# Reading a Nanobody Interface on a Spider DUF4817 Domain

The surface covered here belongs to a DUF4817 domain-containing protein from Araneoidea, the group that includes the orb-weaving spiders. It is a mixed surface: greasy side chains lie beside charged ones, and helices, a strand and loops all contribute. The binder is a nanobody, a single antibody domain that makes contact through three variable loops (CDR1, CDR2 and CDR3) and part of its framework. Residues are numbered sequentially along each chain, not by an antibody scheme.

Structures and outcomes alike are computed, not measured: each change in binding is read from how a structure prediction model rates that variant's interface. Whether any of these designs really binds is unknown.

Target sequence: MWTPQQKAQCVSWFIETKSDTQVQRNFRTNFQRDPPSRPSIRAWHTSFMSTGSVLHKSGAGRPSTSPENVERIRP

Starting nanobody: QVQLQESGGGLVQPGGSLTLSCAASGYDTDVLVSGWFRQAPGKENEGVAAINVQKGVQTYADSVKGRFTISRDNAKDTVYLRMNSLKPEDTAIYYCASLSMKTSDSDPVFYWGQGTQVTVSS

On the target, one helix offers Pro4, Gln5, Ala8, Ser12, Ile15 and Glu16. A second helical stretch supplies Phe48 and Met49, and the strand Val70 to Arg72 runs along another edge. In the starting model, the binder's CDR1 and CDR2 sit mostly over Ser12, Ile15 and Glu16. Its CDR3 reaches Pro4, Gln5, Ala8 and Phe48 and pairs with the strand, while framework residues such as Trp112 cover Pro63 and Asn69.

Each variant below is built on the current lead, the best design so far, and compared with it.

## 1. N52S + V57G

Both replacements are in CDR2. In the starting design, which is the first lead, Asn52 hydrogen-bonds to the side chain and backbone of the target's Ser12 and packs against Ile15 and Glu16. Val57 packs on Glu16.

When N52S + V57G is introduced into the current lead, predicted binding to the target improves by a large margin, so both replacements are carried forward.

Ser52 still packs on Ile15 and Glu16 but loses the bonds to Ser12. Gly57 only grazes the target, and the binder's Ala50 no longer packs on Met49. The listed contacts shrink, so they do not explain the gain. Relief of crowding by two smaller side chains is one possibility, and the pair cannot be separated.

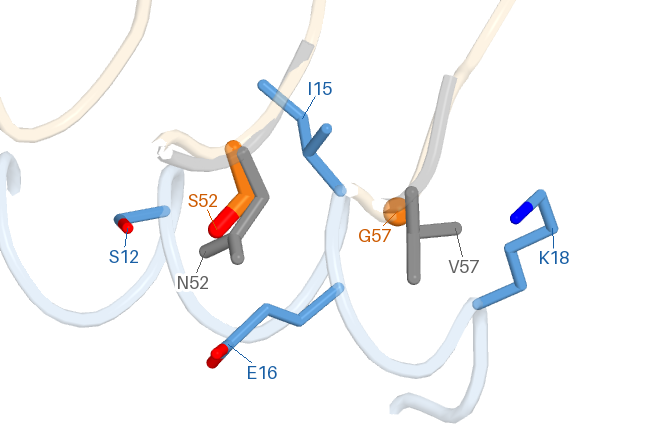
N52S + V57G near target residues Ser12, Ile15, Glu16 and Lys18, with the old side chains in gray, the new ones in orange and the target's residues in blue. These views use one predicted model apiece and draw its polar contacts as dashes; the text counts only contacts that most of the models share.

## 2. S106N

Ser106 lies in CDR3, where its backbone hydrogen-bonds to the target's Gln5. Asparagine is larger and still polar.

In the S106N variant, the binder's predicted hold on the target is essentially unchanged, and the lead keeps Ser106.

Asn106 packs on Gln5 in place of the backbone bond, and neighboring Asp107 loses its own hydrogen bond to Gln5. One contact with Gln5 seems to stand in for another.

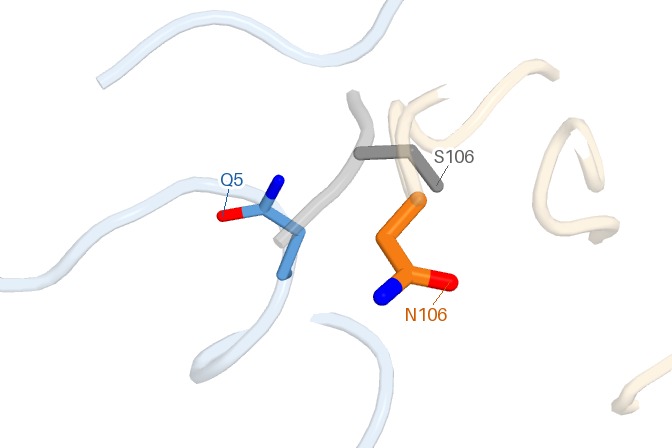
S106N beside the target's Gln5.

## 3. Q54R + P108A

Gln54, in CDR2, only brushes the target's Glu16. Pro108, in CDR3, packs on Pro4, Gln5, Ala8 and Ile73, and its backbone pairs with that of Ile73.

Per the model, Q54R + P108A probably boosts affinity for the target, and this variant becomes the current lead.

Arg54 now forms a salt bridge with Glu16, a natural match of opposite charges that may contribute to the gain. Ala108 keeps the backbone pairing and its packing on Pro4 and Ile73, but gives up Gln5 and Ala8. Nearby, the binder's Ser106 packs on Thr3 and forms a backbone-to-backbone bond with Gln5, while Asp107 loses its bond to Gln5. Nothing here shows which replacement matters more.

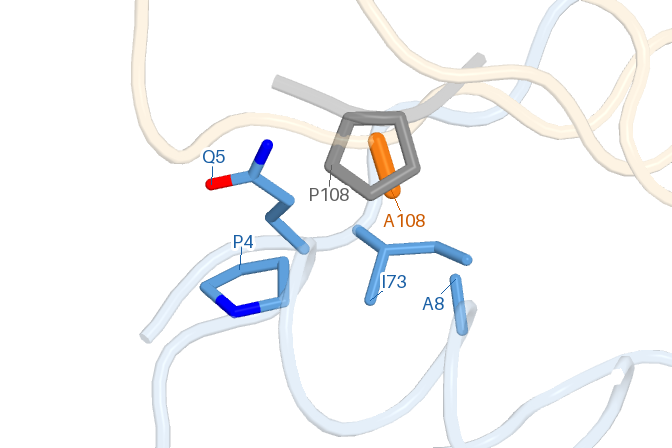
P108A among target residues Pro4, Gln5, Ala8 and Ile73.

## 4. V33I + A108G

Val33, in CDR1, packs on the target's Ser12, Ile15 and Phe48. Ala108, just introduced in CDR3, packs on Pro4 and Ile73 and pairs with the backbone of Ile73.

If V33I + A108G goes ahead, the current lead is expected to be much the better binder of the target, so neither replacement is kept.

Ile33 gains Val11 but loses Phe48. Gly108 keeps its backbone bond but no longer packs on Pro4 or Ile73, as expected of a residue with no side chain. Ser106 also loses its contacts with Thr3 and Gln5. The drop may reflect this loosening around CDR3, though the two replacements came together.

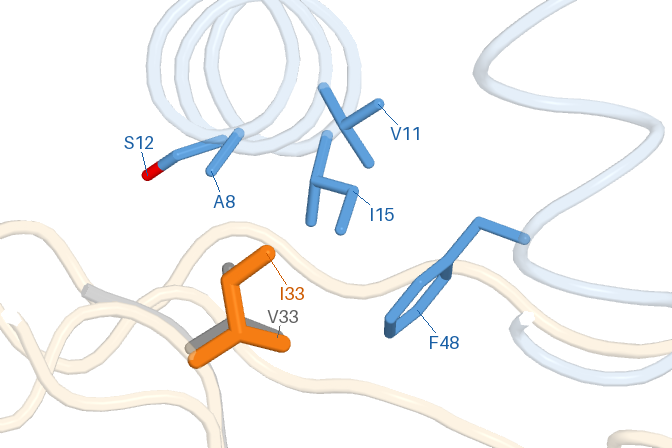
V33I near target residues Ala8, Val11, Ser12, Ile15 and Phe48.

## 5. F110L + Y111L

These CDR3 neighbors run along the target's strand. Phe110 packs on Phe48 and Gly52 and pairs with the backbone of Glu71. Tyr111 packs on Val70.

Scored by the model, F110L + Y111L earns a neutral verdict on predicted binding, and the lead keeps both aromatic residues.

Leu110 retains Gly52 and the backbone pairing but loses Phe48, while Leu111 still packs on Val70. Leucine is hydrophobic too, which may be why removing two aromatic rings costs so little here.

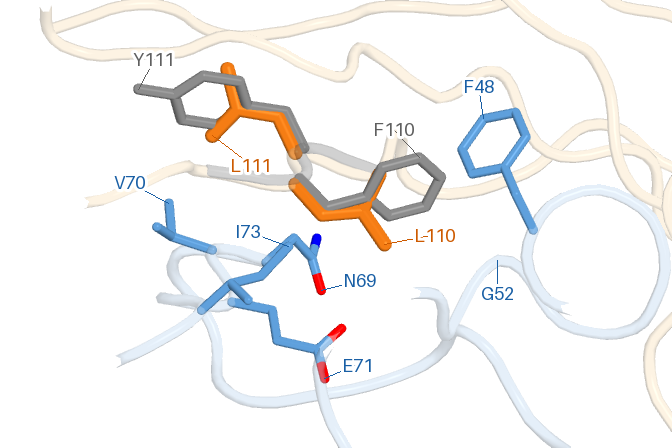
F110L + Y111L near target residues Phe48, Gly52, Asn69, Val70, Glu71 and Ile73.

## 6. F110M

This variant returns to Phe110 alone, with its packing on the target's Phe48 and Gly52 and its backbone bond to Glu71. Methionine is hydrophobic but not aromatic.

Computed for F110M: tighter binding to the target. Met110 enters the current lead.

Met110 keeps every contact Phe110 had. The additions come from its neighbors: Leu99 now packs on Ile73, Val109 on Val70 and Trp112 on Gly52. As the only replacement, F110M can take the predicted credit, perhaps because the new side chain lets its surroundings settle closer to the target.

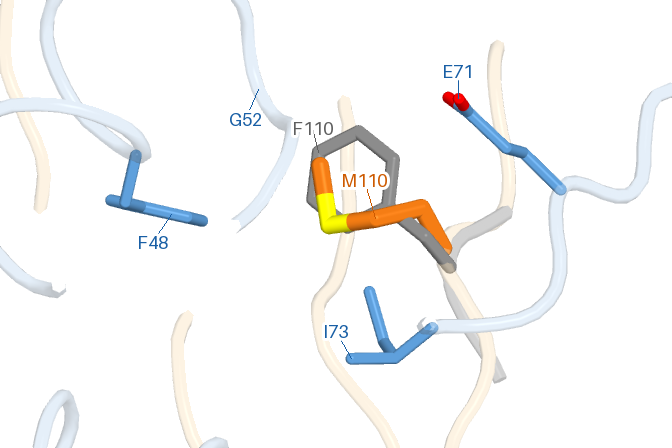
F110M near target residues Phe48, Gly52, Glu71 and Ile73.

## 7. D105T + V109K

Both positions are in CDR3. Asp105 just grazes the target's Gln5, while Val109 packs on Val70 and Arg72.

When D105T + V109K is introduced into the current lead, predicted binding to the target holds steady, and the lead does not change.

Thr105 grazes Gln5 as before. Lys109 still packs on Val70 but not on Arg72, which carries the same positive charge. The carbon chain of lysine may be enough to preserve the greasy part of this contact.

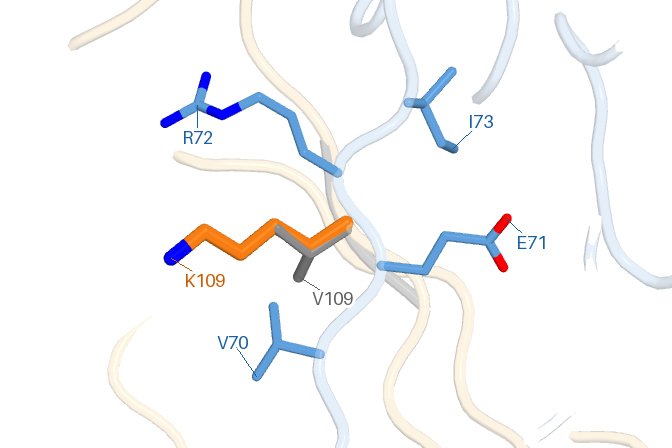
V109K near target residues Val70, Glu71, Arg72 and Ile73.

## 8. M101L + S106N

Met101, in CDR3, packs on the target's Gln5. Ser106 now packs on Thr3 and shares a backbone-to-backbone bond with Gln5.

In the M101L + S106N variant, the binder's predicted hold on the target is about the same. Met101 and Ser106 stay.

Leu101 keeps the packing on Gln5, as one hydrophobic side chain replacing another plausibly would. Asn106 only skims Thr3, Pro4 and Gln5, and the binder's Tyr95 and Trp112 both come away from Pro63. The model appears to tolerate these losses.

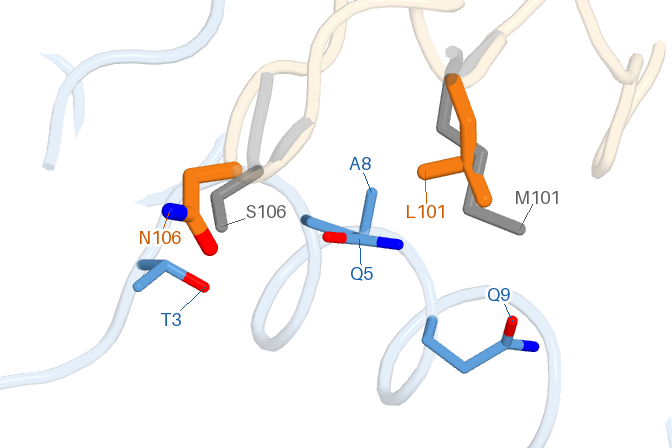
M101L + S106N near target residues Thr3, Gln5, Ala8 and Gln9.

## 9. S106N

Here the asparagine is tested alone in the current lead, where Ser106 packs on the target's Thr3 and bonds through its backbone to that of Gln5.

Per the model, S106N probably does not alter affinity for the target, so the lead retains serine.

Asn106 keeps the backbone bond to Gln5 but drops Thr3. Tyr95 of the binder moves its packing from Pro63 to Arg62, and the backbone of Trp112 gains a hydrogen bond to Asn69. These small exchanges may roughly cancel.

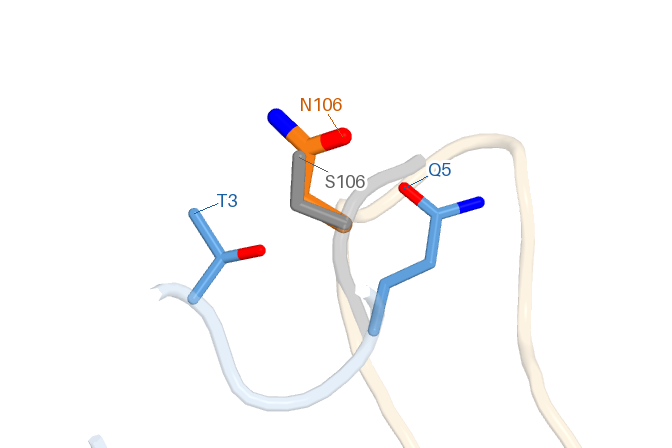
S106N near target residues Thr3 and Gln5.

## 10. S106K + M110T

Ser106 has the same contacts with the target's Thr3 and Gln5. Met110 packs on Phe48 and Gly52 and pairs with the backbone of Glu71.

If S106K + M110T goes ahead, the current lead is expected to be matched as a binder of the target, not surpassed, and it stays in place.

Lys106 keeps both contacts. Thr110 loses the packing and the backbone pairing, but its side chain hydrogen-bonds to the backbone of Gly52. Around it, Phe37 shifts from Thr51 to Met49, Trp112 packs on Thr51, and Leu99 and Ala108 stop packing on Ile73. The new polar bond may offset some of what is lost.

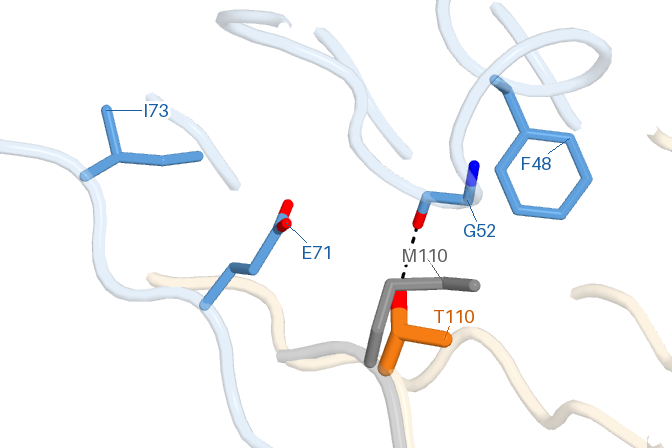
M110T near target residues Phe48, Gly52, Glu71 and Ile73.

## 11. G57A + L99K

Gly57, in CDR2, barely meets the target's Ile15 and Glu16. Leu99, in CDR3, is well buried, packing on Ala8, Val11, Phe48 and Ile73.

Scored by the model, G57A + L99K draws a verdict of large predicted loss. Gly57 and Leu99 remain in the lead.

Ala57 packs on Ile15 and Glu16, yet Lys99 keeps only Ala8. The whole binder sits differently on the target, Leu32 loses Ser12, and Ala108 loses both its packing on Ile73 and its backbone bond there. A positive charge is a poor fit among hydrophobic side chains, which probably accounts for much of the damage, although G57A is not tested alone.

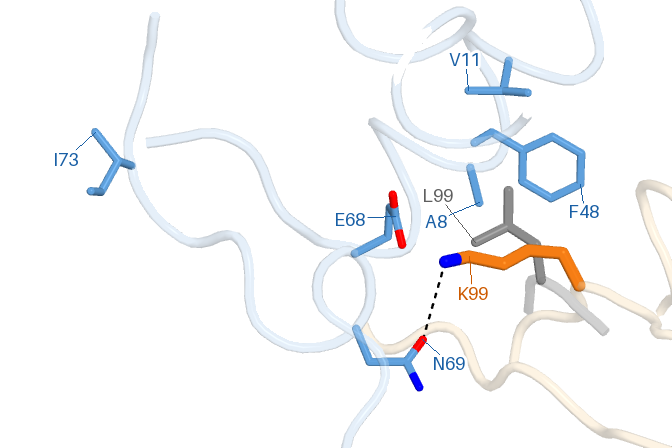
L99K near target residues Ala8, Val11, Phe48, Glu68, Asn69 and Ile73.

## 12. G57D + M110E

Gly57 again starts with only glancing contact with the target's Ile15 and Glu16, and Met110 with its packing on Phe48 and Gly52 and its backbone bond to Glu71.

Computed for G57D + M110E: weaker binding to the target. The lead stands.

Asp57 packs on Glu16. Glu110 hydrogen-bonds to Ser53 and to the backbone of Val54, packs on Ser53 and Ile73, and keeps the backbone pairing, but leaves Phe48 and Gly52. Phe37 gains Met49 and Trp112 gains Thr51. Both replacements bring a negative charge near a target glutamate, Glu16 or Glu71, and that repulsion may outweigh the new bonds.

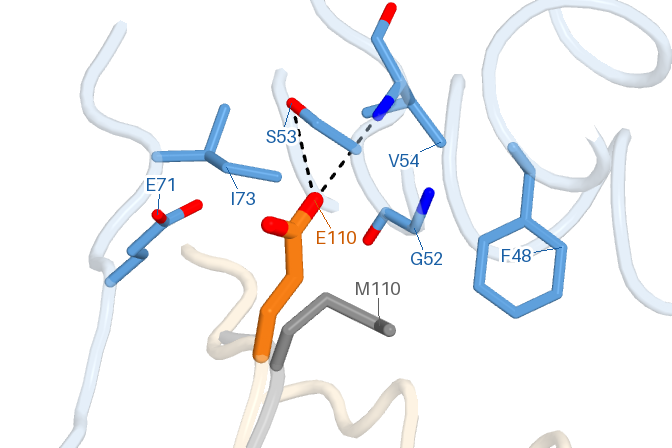
M110E near target residues Phe48, Gly52, Ser53, Val54, Glu71 and Ile73.

## 13. M101L

Now Met101 is replaced alone. Its one listed contact is packing on the target's Gln5.

When M101L is introduced into the current lead, predicted binding to the target holds steady, and methionine stays.

Leu101 packs on Gln5 just as Met101 did, and Trp112 adds packing on Asn69. The two side chains are similar in size and both hydrophobic, so a flat result is unsurprising.

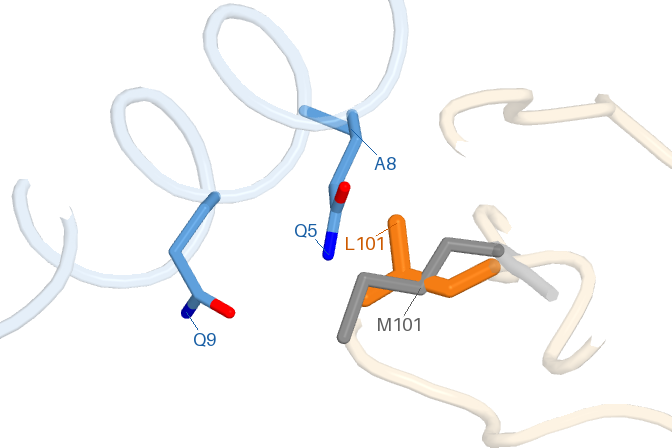
M101L near target residues Gln5, Ala8 and Gln9.

## 14. L32F + K55I

Leu32, in CDR1, packs on the target's Ala8, Gln9 and Ser12. Lys55, in CDR2, packs on Glu16.

In the L32F + K55I variant, the binder's predicted hold on the target is weaker, and both original residues are kept.

Phe32 loses Ala8 but keeps Gln9 and Ser12, while Met101 picks up Ala8 and Gln9. Ile55 still packs on Glu16 but cannot offer it a positive charge. That missing attraction may contribute, though the larger ring at position 32 could equally be at fault.

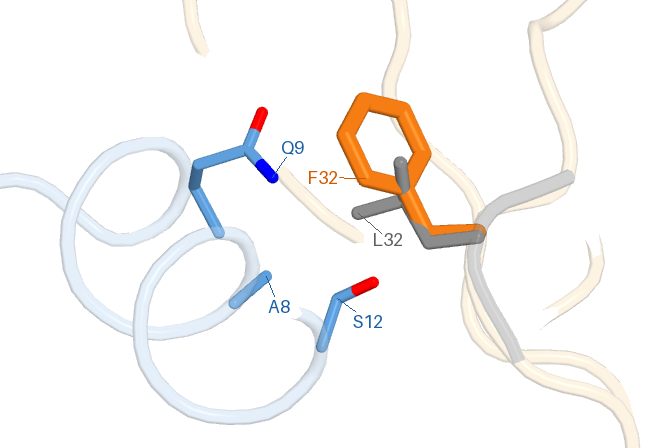
L32F near target residues Ala8, Gln9 and Ser12.

## 15. Q58T

Gln58 sits at the end of CDR2, and its backbone hydrogen-bonds to the target's Lys18.

Per the model, Q58T probably does not alter affinity for the target, and the lead keeps glutamine.

Thr58 makes the same bond. Because the backbone supplies it, the change of side chain probably matters little.

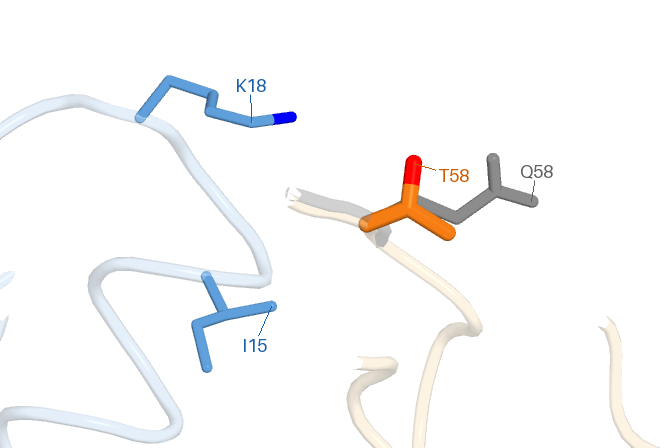
Q58T near target residues Ile15 and Lys18.

## 16. V109K

The lysine at 109 is now tried by itself, replacing a valine that packs on the target's Val70 and Arg72.

If V109K goes ahead, the current lead is expected to be matched as a binder of the target, so Val109 stays.

Lys109 again keeps Val70 and loses Arg72. The contact with Arg72 seems to count for little in the prediction.

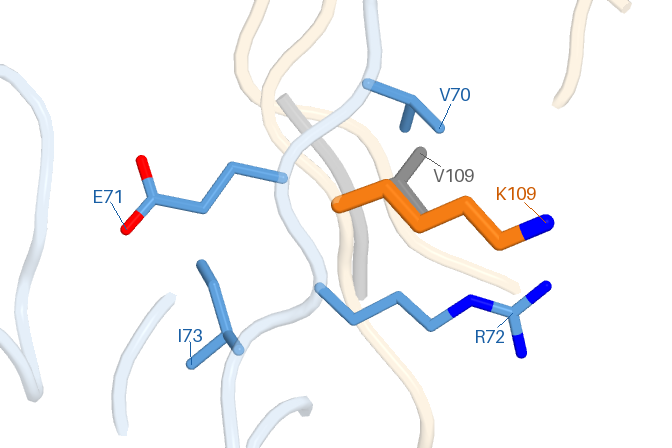
V109K near target residues Val70, Glu71, Arg72 and Ile73.

## 17. L32I + Q58G

Leu32 packs on the target's Ala8, Gln9 and Ser12, and the backbone of Gln58 bonds to Lys18.

Scored by the model, L32I + Q58G gets a neutral verdict on predicted binding. The lead is not altered.

Ile32 keeps Ala8 and Ser12 but loses Gln9, and Gly58 preserves the backbone bond. Leu99 also lets go of Val11, and Val109 of Val70. Isoleucine matches leucine in size and greasiness, which may be why the change is tolerated.

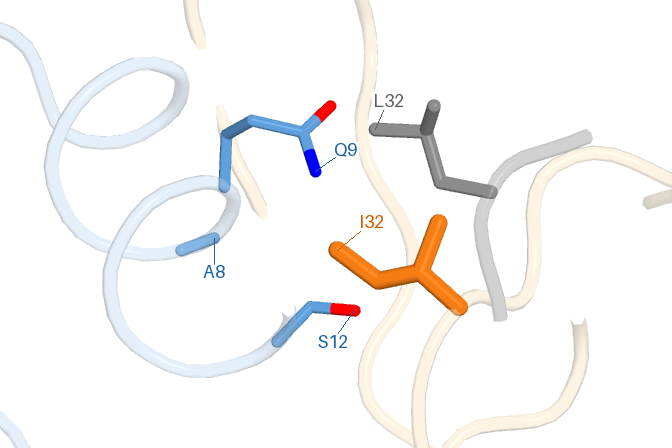
L32I near target residues Ala8, Gln9 and Ser12.

## 18. A50I

Ala50, in CDR2, lightly touches the target's Ile15, Phe48 and Met49. Isoleucine is bulkier and more hydrophobic.

Computed for A50I: weaker binding to the target. Alanine is retained.

Ile50 packs on all three residues, while Tyr95 loses Pro63. More contact comes with a poorer prediction, so the contacts alone do not explain the result. The extra bulk may crowd a tight spot.

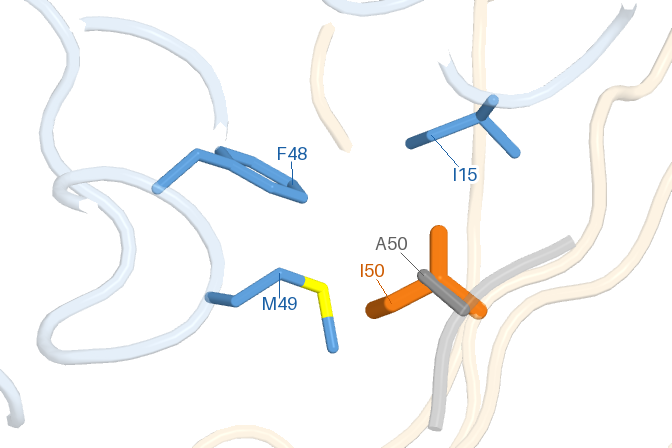
A50I near target residues Ile15, Phe48 and Met49.

## The design that emerges

The best design overall is the lead set by F110M. It carries N52S, Q54R, V57G, P108A and F110M, and is predicted to bind far better than the starting nanobody.

Final nanobody: QVQLQESGGGLVQPGGSLTLSCAASGYDTDVLVSGWFRQAPGKENEGVAAISVRKGGQTYADSVKGRFTISRDNAKDTVYLRMNSLKPEDTAIYYCASLSMKTSDSDAVMYWGQGTQVTVSS

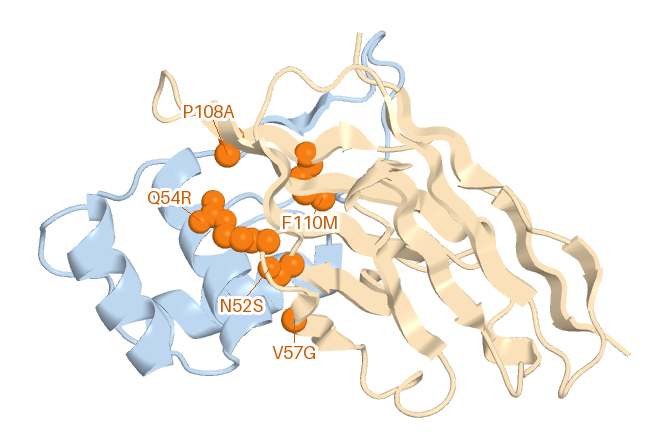
The whole final complex, with the target in pale blue, the binder in pale orange and the side chains that differ from the start as orange spheres.

## What this target wants from a binder

The predictions favor a greasy center. Leu99 sits among the target's Ala8, Val11, Phe48 and Ile73, and a hydrophobic residue looks best there; lysine coincides with a large loss, though G57A came with it. Position 110 prefers methionine to phenylalanine. Threonine is tolerated alongside S106K, whereas glutamate, close to Glu71, is better avoided.

Around this center, small residues seem useful. Ala50 is favored over isoleucine. Ser52 and Gly57 arrived together with a large gain, and neither of the later variants that filled position 57 did well, though each also changed a second residue. At 108, alanine came in with a gain, and glycine, which gives up packing on Pro4 and Ile73, went with a large loss; both were paired changes.

Near Glu16, positive charge makes chemical sense. Lys55 packs there, and Arg54 formed a salt bridge when introduced, but the final model does not list that bridge, so its value remains uncertain. At position 32, leucine or isoleucine appears safer than phenylalanine.

Other positions are forgiving. Leucine serves as well as methionine at 101, lysine as well as valine at 109, and asparagine as well as serine at 106. At 58, the backbone bond to Lys18 survives each side chain tried. The predictions therefore favor protecting the hydrophobic center, keeping its edges small and holding negative charge away from Glu16 and Glu71.